Designing an antibody Fv against an archaeal PRC-barrel protein

The surface this antibody covers is made of several strands, a short stretch of helix and neighbouring loops, including the C-terminal tail. It belongs to the target, a PRC-barrel domain-containing protein from Archaea.

Target sequence: MTDMRSDELRSRPVILPDGRVLGMVHDAIVDVESTSITHLFVTSPPPQIVEDSIHIAIPWRWVRSIGDVVVLRWFPQTPIPKSR

Starting antibody: VH: QVQLQQSGPELVRPGVSVKISCKGSGHTFTSYTMHWVRQSHVKSLEWIGVIYPFDGGTNYNQRFKGKATMTVDKSSSTAYLELARLTSEDSAIYYCSRSRFLAISLFAYWGQGTTLTVSS VL: DIMLTQSPLSLPVSLGDQASISCRSSQGYSAELLSLLLEWYLQKPGQSPKLLIYKASNRASGVPDRFSGSGSGTDFILKISRVEAEDLGVYYCFQANPDSSTFGGGTKLEIK

All structures and outcomes here come from computation, and none has been measured in the laboratory. Numbering runs sequentially along each chain and follows no antibody scheme. Each mutant is made from the best design so far, the incumbent, and compared with it.

1. How do heavy-chain S31->D and light-chain D99->T alter the interaction? The predicted interaction is enhanced, and this mutant becomes the incumbent. Heavy-chain 31 goes from grazing target I80 and P81 to resting against T78. Light-chain 99 stays against target T38 but loses its hydrogen bond there, and heavy-chain Y109 loses its bond to the target R84 backbone. An uncharged neighbour may suit target T38, but neither swap can be credited alone.

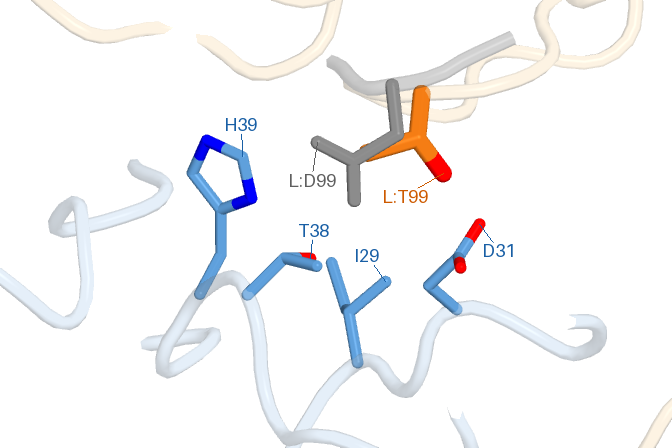
Light-chain D99->T, with the old side chain gray, the new one orange, and target I29, D31, T38 and H39 blue. Each close-up shows one of several predicted models, with close polar atoms joined by dashes; the description keeps to bonds found in a majority of the models.

2. How do heavy-chain A103->G and I104->P rate as a modification? They are most likely neutral for predicted binding, so the incumbent stays. Position 103 only skims the target with either residue. Proline 104 trades isoleucine's contact with target F41 for H55, I56 and A57, while heavy-chain F54 slips off target W62 and P76. The gains and losses may cancel.

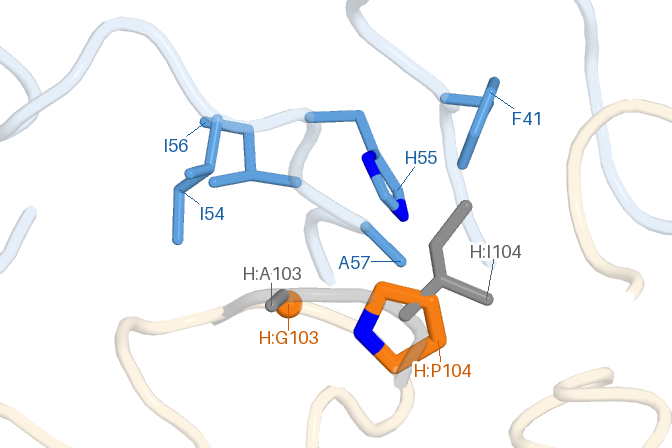
Heavy-chain A103->G and I104->P beside target F41, H55, I56 and A57.

3. What happens to binding with heavy-chain F101->L and A108->D? Predicted binding increases, and both swaps are kept. In CDR-H3, the third heavy-chain binding loop, phenylalanine 101 touches target V50, F75, P76 and I80, whereas leucine keeps only P76. Alanine 108 has no lasting partner, but aspartate hydrogen-bonds to target S83. Heavy-chain R100 also gains bonds to the target backbone at E51 and P81, and heavy-chain Y32 meets P81. Together the swaps may seat the loop better against the tail.

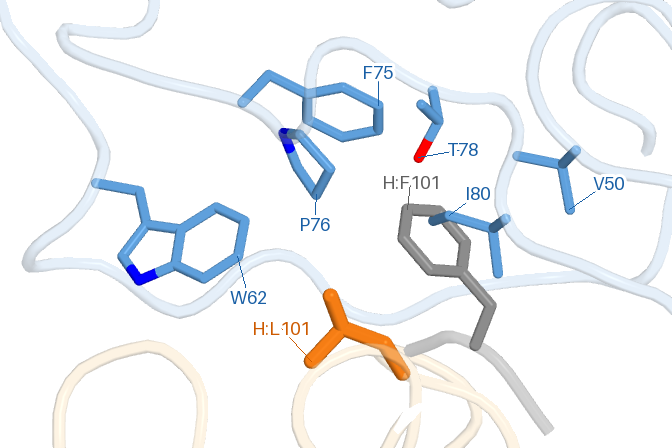
Heavy-chain F101->L among target V50, F75, P76 and I80.

4. Is heavy-chain G57->V beneficial, detrimental or neutral? It is predicted to be detrimental and is dropped. Valine leans on target R61, which glycine hardly reaches, but heavy-chain D55 loses its hydrogen bond to target W62. Glycine permits backbone shapes that valine resists, so the swap may disturb how CDR-H2 presents D55.

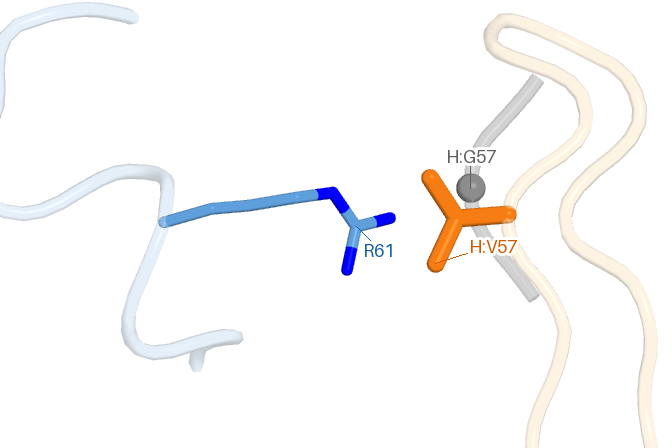
Heavy-chain G57->V next to target R61.

5. How do heavy-chain F54->S and G57->W change the interaction? The modelled interaction is greatly diminished, and the incumbent stands. Phenylalanine 54 lies against target W62, W74 and P76, while the small, polar serine holds none of them. Tryptophan 57 reaches target R61, and the bond from heavy-chain D55 to target W62 again disappears. Both losses plausibly contribute.

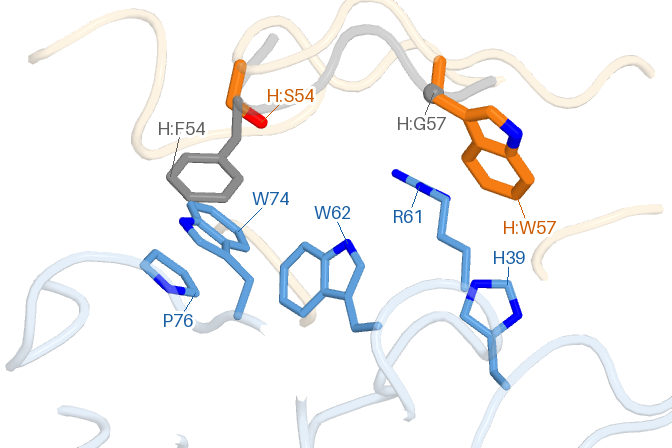
Heavy-chain F54->S and G57->W with target R61, W62, W74 and P76.

6. How should heavy-chain Y109->W and light-chain K55->T be rated? Their computed effect is about neutral, and neither is kept. Tryptophan gives up tyrosine's hydrogen bond to the target R84 backbone, and the short threonine only brushes target H55, where lysine rests. Heavy-chain I104 gains contact with target F41. The lost contacts seem dispensable, or else this gain offsets them.

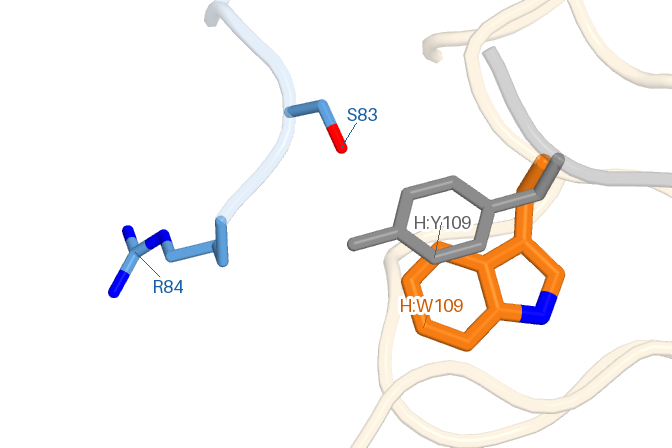
Heavy-chain Y109->W near target S83 and R84.

7. What do heavy-chain L102->Q and light-chain L36->E do to binding? Predicted binding decreases, so both are discarded. Leucine 102 nestles among target I56, P59, W62, F75 and I80. Glutamine keeps the backbone hydrogen bond with target A57 and reaches P76, but loses P59, W62 and I80. Light-chain 36 leaves target F41 to hydrogen-bond with H55, and the antibody shifts on the target. Polar side chains probably suit these greasy patches poorly, though the swaps' effects cannot be separated.

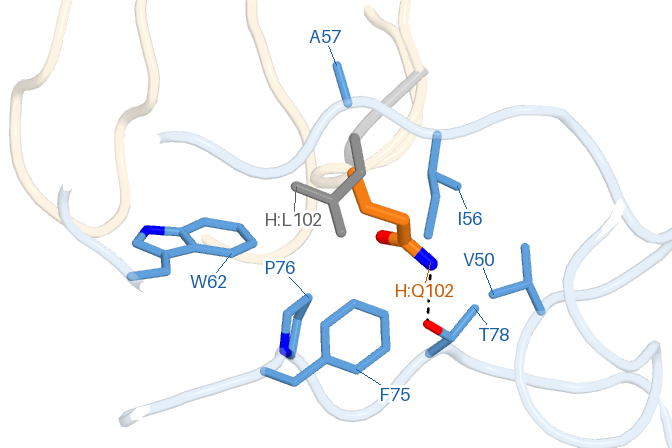
Heavy-chain L102->Q among target I56, A57, W62, F75 and P76.

8. Which label fits heavy-chain Y52->R with light-chain L36->F: beneficial, detrimental or neutral? Detrimental, by prediction, and the incumbent remains. Arginine stays against target P59 but loses tyrosine's hydrogen bond to H39 and brings a positive charge close to target R61. Phenylalanine 36 extends leucine's contact with target F41 to H26, T43 and H55. The repulsion and the lost bond may outweigh that wider coverage.

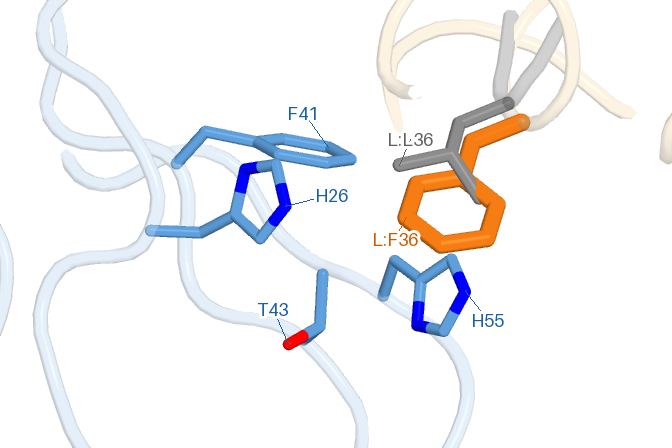
Light-chain L36->F with target H26, F41, T43 and H55.

9. How is the interaction altered by heavy-chain Y52->R and N59->Y? It is diminished in the model, and the mutant is set aside. Tyrosine 59 settles against target T38 and H39, where asparagine only skims H39. Arginine 52 again forfeits the H39 bond and sits near target R61. Two setbacks sharing this arginine point to it as the cause, although it is not tested alone.

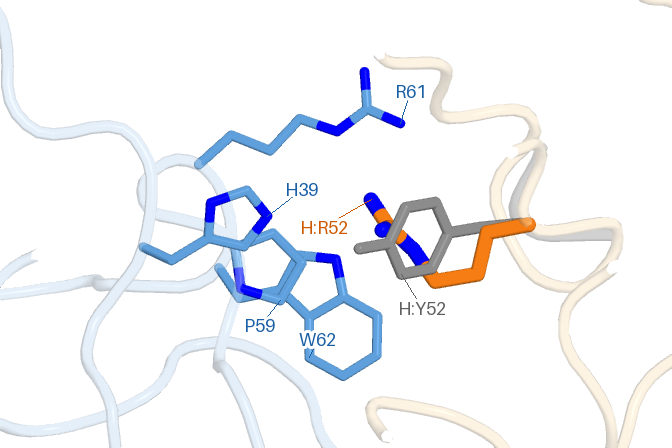
Heavy-chain Y52->R beside target H39, P59, R61 and W62.

10. What rating do heavy-chain G57->V and L106->H earn? They are very harmful to predicted binding, and neither is kept. Valine again meets target R61 as heavy-chain D55 loses its bond to target W62. Histidine 106 gives up leucine's contact with target I54, and heavy-chain R100 comes off target S83. The drop exceeds that for G57->V alone, suggesting that the nonpolar leucine matters too.

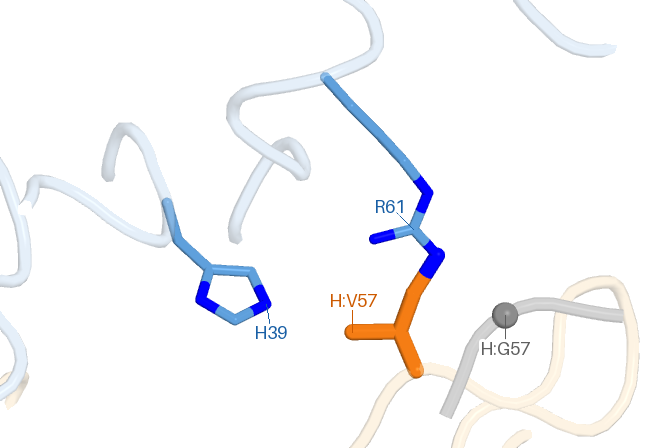
Heavy-chain G57->V with target H39 and R61.

11. What happens to binding after heavy-chain R100->W? Predicted binding stays about level, and the incumbent is retained. Arginine bonds to the target backbone at E51 and P81 and lies along I54, P81, K82 and S83, whereas tryptophan keeps only I54. Heavy-chain I104 picks up target F41, but the contacts do not explain why so much loss costs so little.

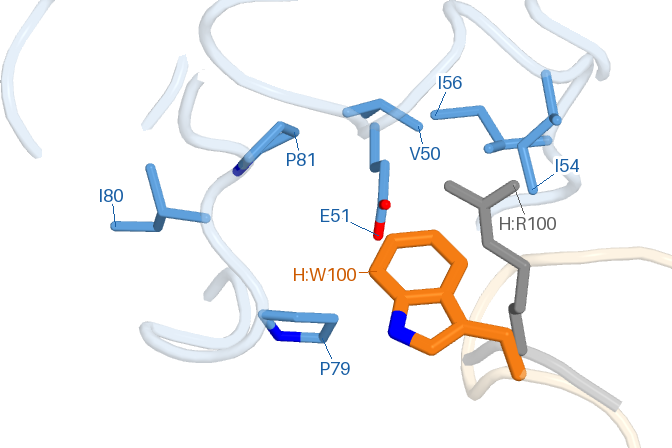
Heavy-chain R100->W near target E51, I54, I80 and P81.

12. Are heavy-chain R100->H and I104->P together beneficial, detrimental or neutral? They are computed to be detrimental and are dropped. Histidine still follows the target's tail, but exchanges the backbone bond at E51 for one at S83. Position 104 moves from target A57 to F41 and H55. Heavy-chain D31 and L102 lose touch with target P81 and P59, respectively. Each position has tolerated a swap before, so the cause may be histidine itself or the combination.

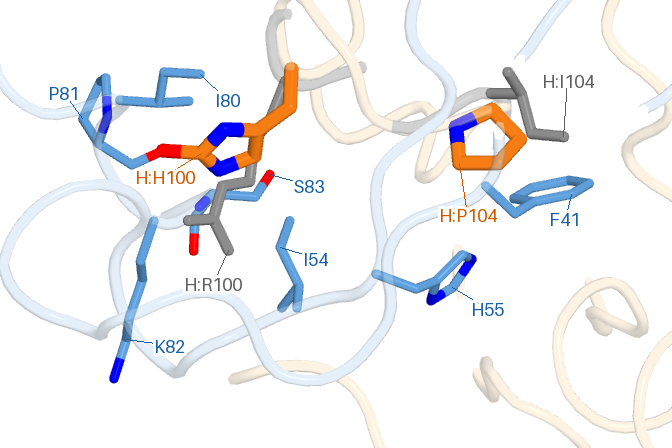
Heavy-chain R100->H and I104->P with target F41, I54, H55, P81 and S83.

13. How does heavy-chain F54->V alter the interaction? The predicted interaction is enhanced, making this mutant the incumbent. Valine keeps phenylalanine's contact with target W74 and releases W62 and P76. Set beside the serine of mutant 5, this suggests that a compact nonpolar group reaching W74 is enough. The contacts alone do not explain the improvement.

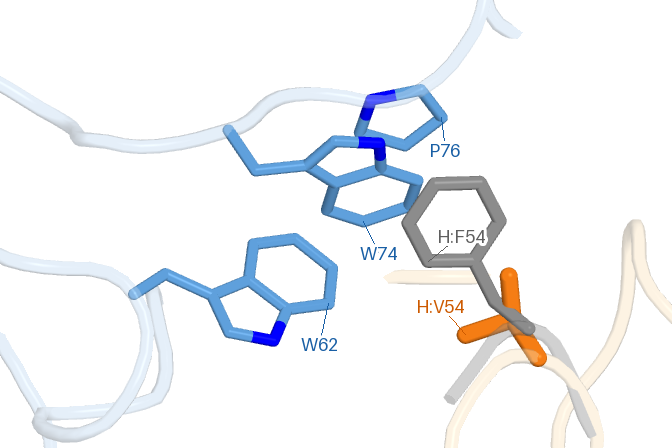
Heavy-chain F54->V beside target W62, W74 and P76.

14. How do heavy-chain L102->M and light-chain K55->S rate? They are most likely neutral for modelled binding, so the incumbent holds. Methionine preserves leucine's contacts and the backbone bond with target A57, while also pressing against A57, I58 and P76. Serine largely gives up lysine's contact with target H55. The patch around heavy-chain 102 appears to accept another flexible, nonpolar side chain.

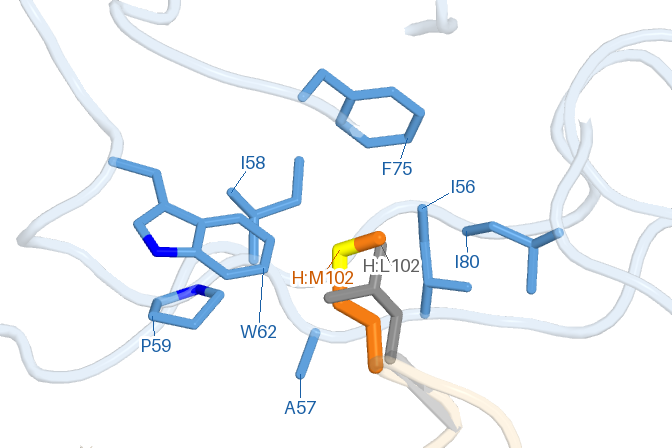
Heavy-chain L102->M among target I56, A57, I58, P59, W62, F75 and I80.

15. What becomes of binding with heavy-chain Y32->F? It is expected to stay much the same, and the swap is not kept. In the incumbent, tyrosine only grazes target K82 and R84, and phenylalanine is similarly loose beside P81. The hydroxyl seems to contribute little.

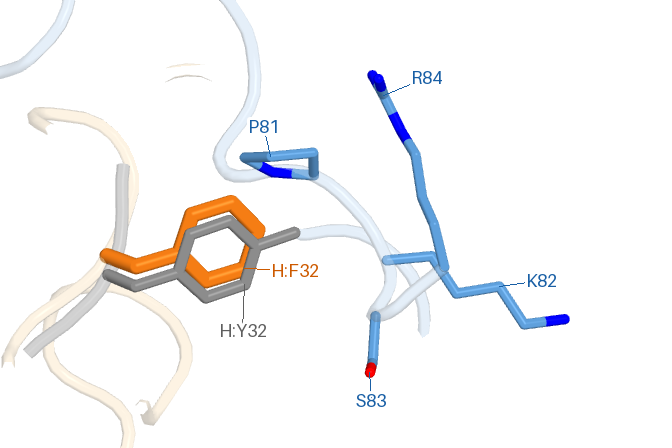
Heavy-chain Y32->F near target P81, K82, S83 and R84.

16. Is heavy-chain L101->Y with light-chain N97->V beneficial, detrimental or neutral? The prediction is strongly detrimental, and the incumbent stays. Position 101 touches the target only lightly with either residue, and light-chain 97 loses a faint contact with target I29. Heavy-chain R100 loses a bond to the target I80 backbone, while light-chain Y29 gains one to the target V30 backbone. These modest changes do not account for so large a drop.

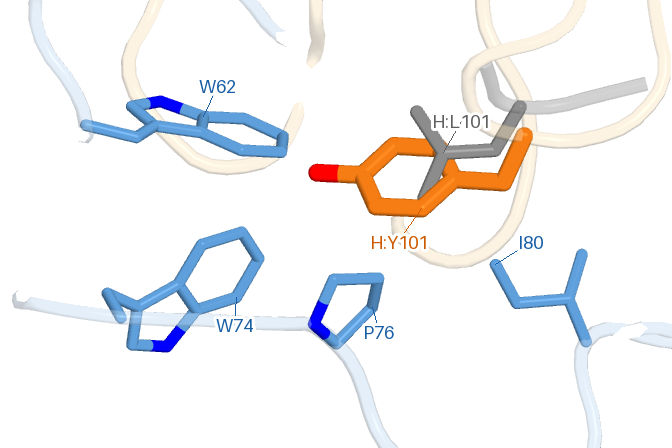
Heavy-chain L101->Y with target W62, W74, P76 and I80.

The best design overall is mutant 13, which carries heavy-chain S31->D, F54->V, F101->L and A108->D, plus light-chain D99->T. Its predicted binding is far better than the starting antibody's, and its interface is modelled with confidence.

Final antibody: VH: QVQLQQSGPELVRPGVSVKISCKGSGHTFTDYTMHWVRQSHVKSLEWIGVIYPVDGGTNYNQRFKGKATMTVDKSSSTAYLELARLTSEDSAIYYCSRSRLLAISLFDYWGQGTTLTVSS VL: DIMLTQSPLSLPVSLGDQASISCRSSQGYSAELLSLLLEWYLQKPGQSPKLLIYKASNRASGVPDRFSGSGSGTDFILKISRVEAEDLGVYYCFQANPTSSTFGGGTKLEIK

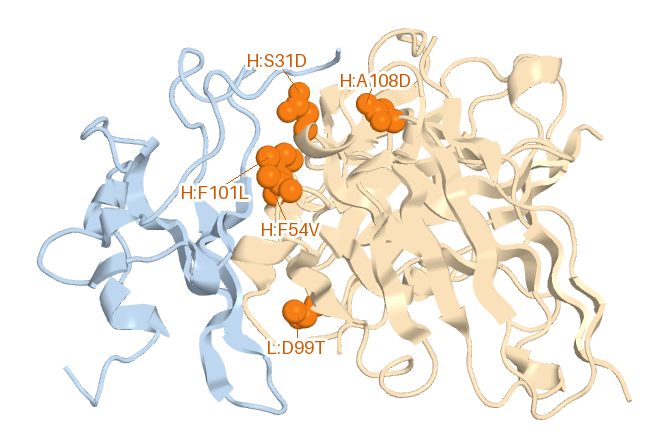
The whole final complex, with the target pale blue, the antibody pale orange and the side chains that differ from the start as orange spheres.

For this target, the predictions favor nonpolar contacts supported by well-placed hydrogen bonds. Heavy-chain 102 suits leucine or methionine, set among target I56, P59, W62, F75 and I80 with its backbone bonded to A57. Heavy-chain I104 and light-chain L33, L36 and L37 cover target F41. In CDR-H2, the favored residues are heavy-chain Y52 bonding to target H39, a compact heavy-chain V54 against target W74, heavy-chain D55 pairing with target R61 and W62, and glycine at heavy-chain 57. Heavy-chain D31 with light-chain T99, and heavy-chain L101 with D108, are supported only as pairs.

The predictions argue against bulk at heavy-chain 57 and positive charge near target R61. Less certainly, since these swaps come with others, they disfavor polar residues at heavy-chain 54, 102 and 106 or light-chain 36, as well as heavy-chain Y101 combined with light-chain V97, and heavy-chain H100 combined with P104. Added contact alone is a poor guide to better predicted binding.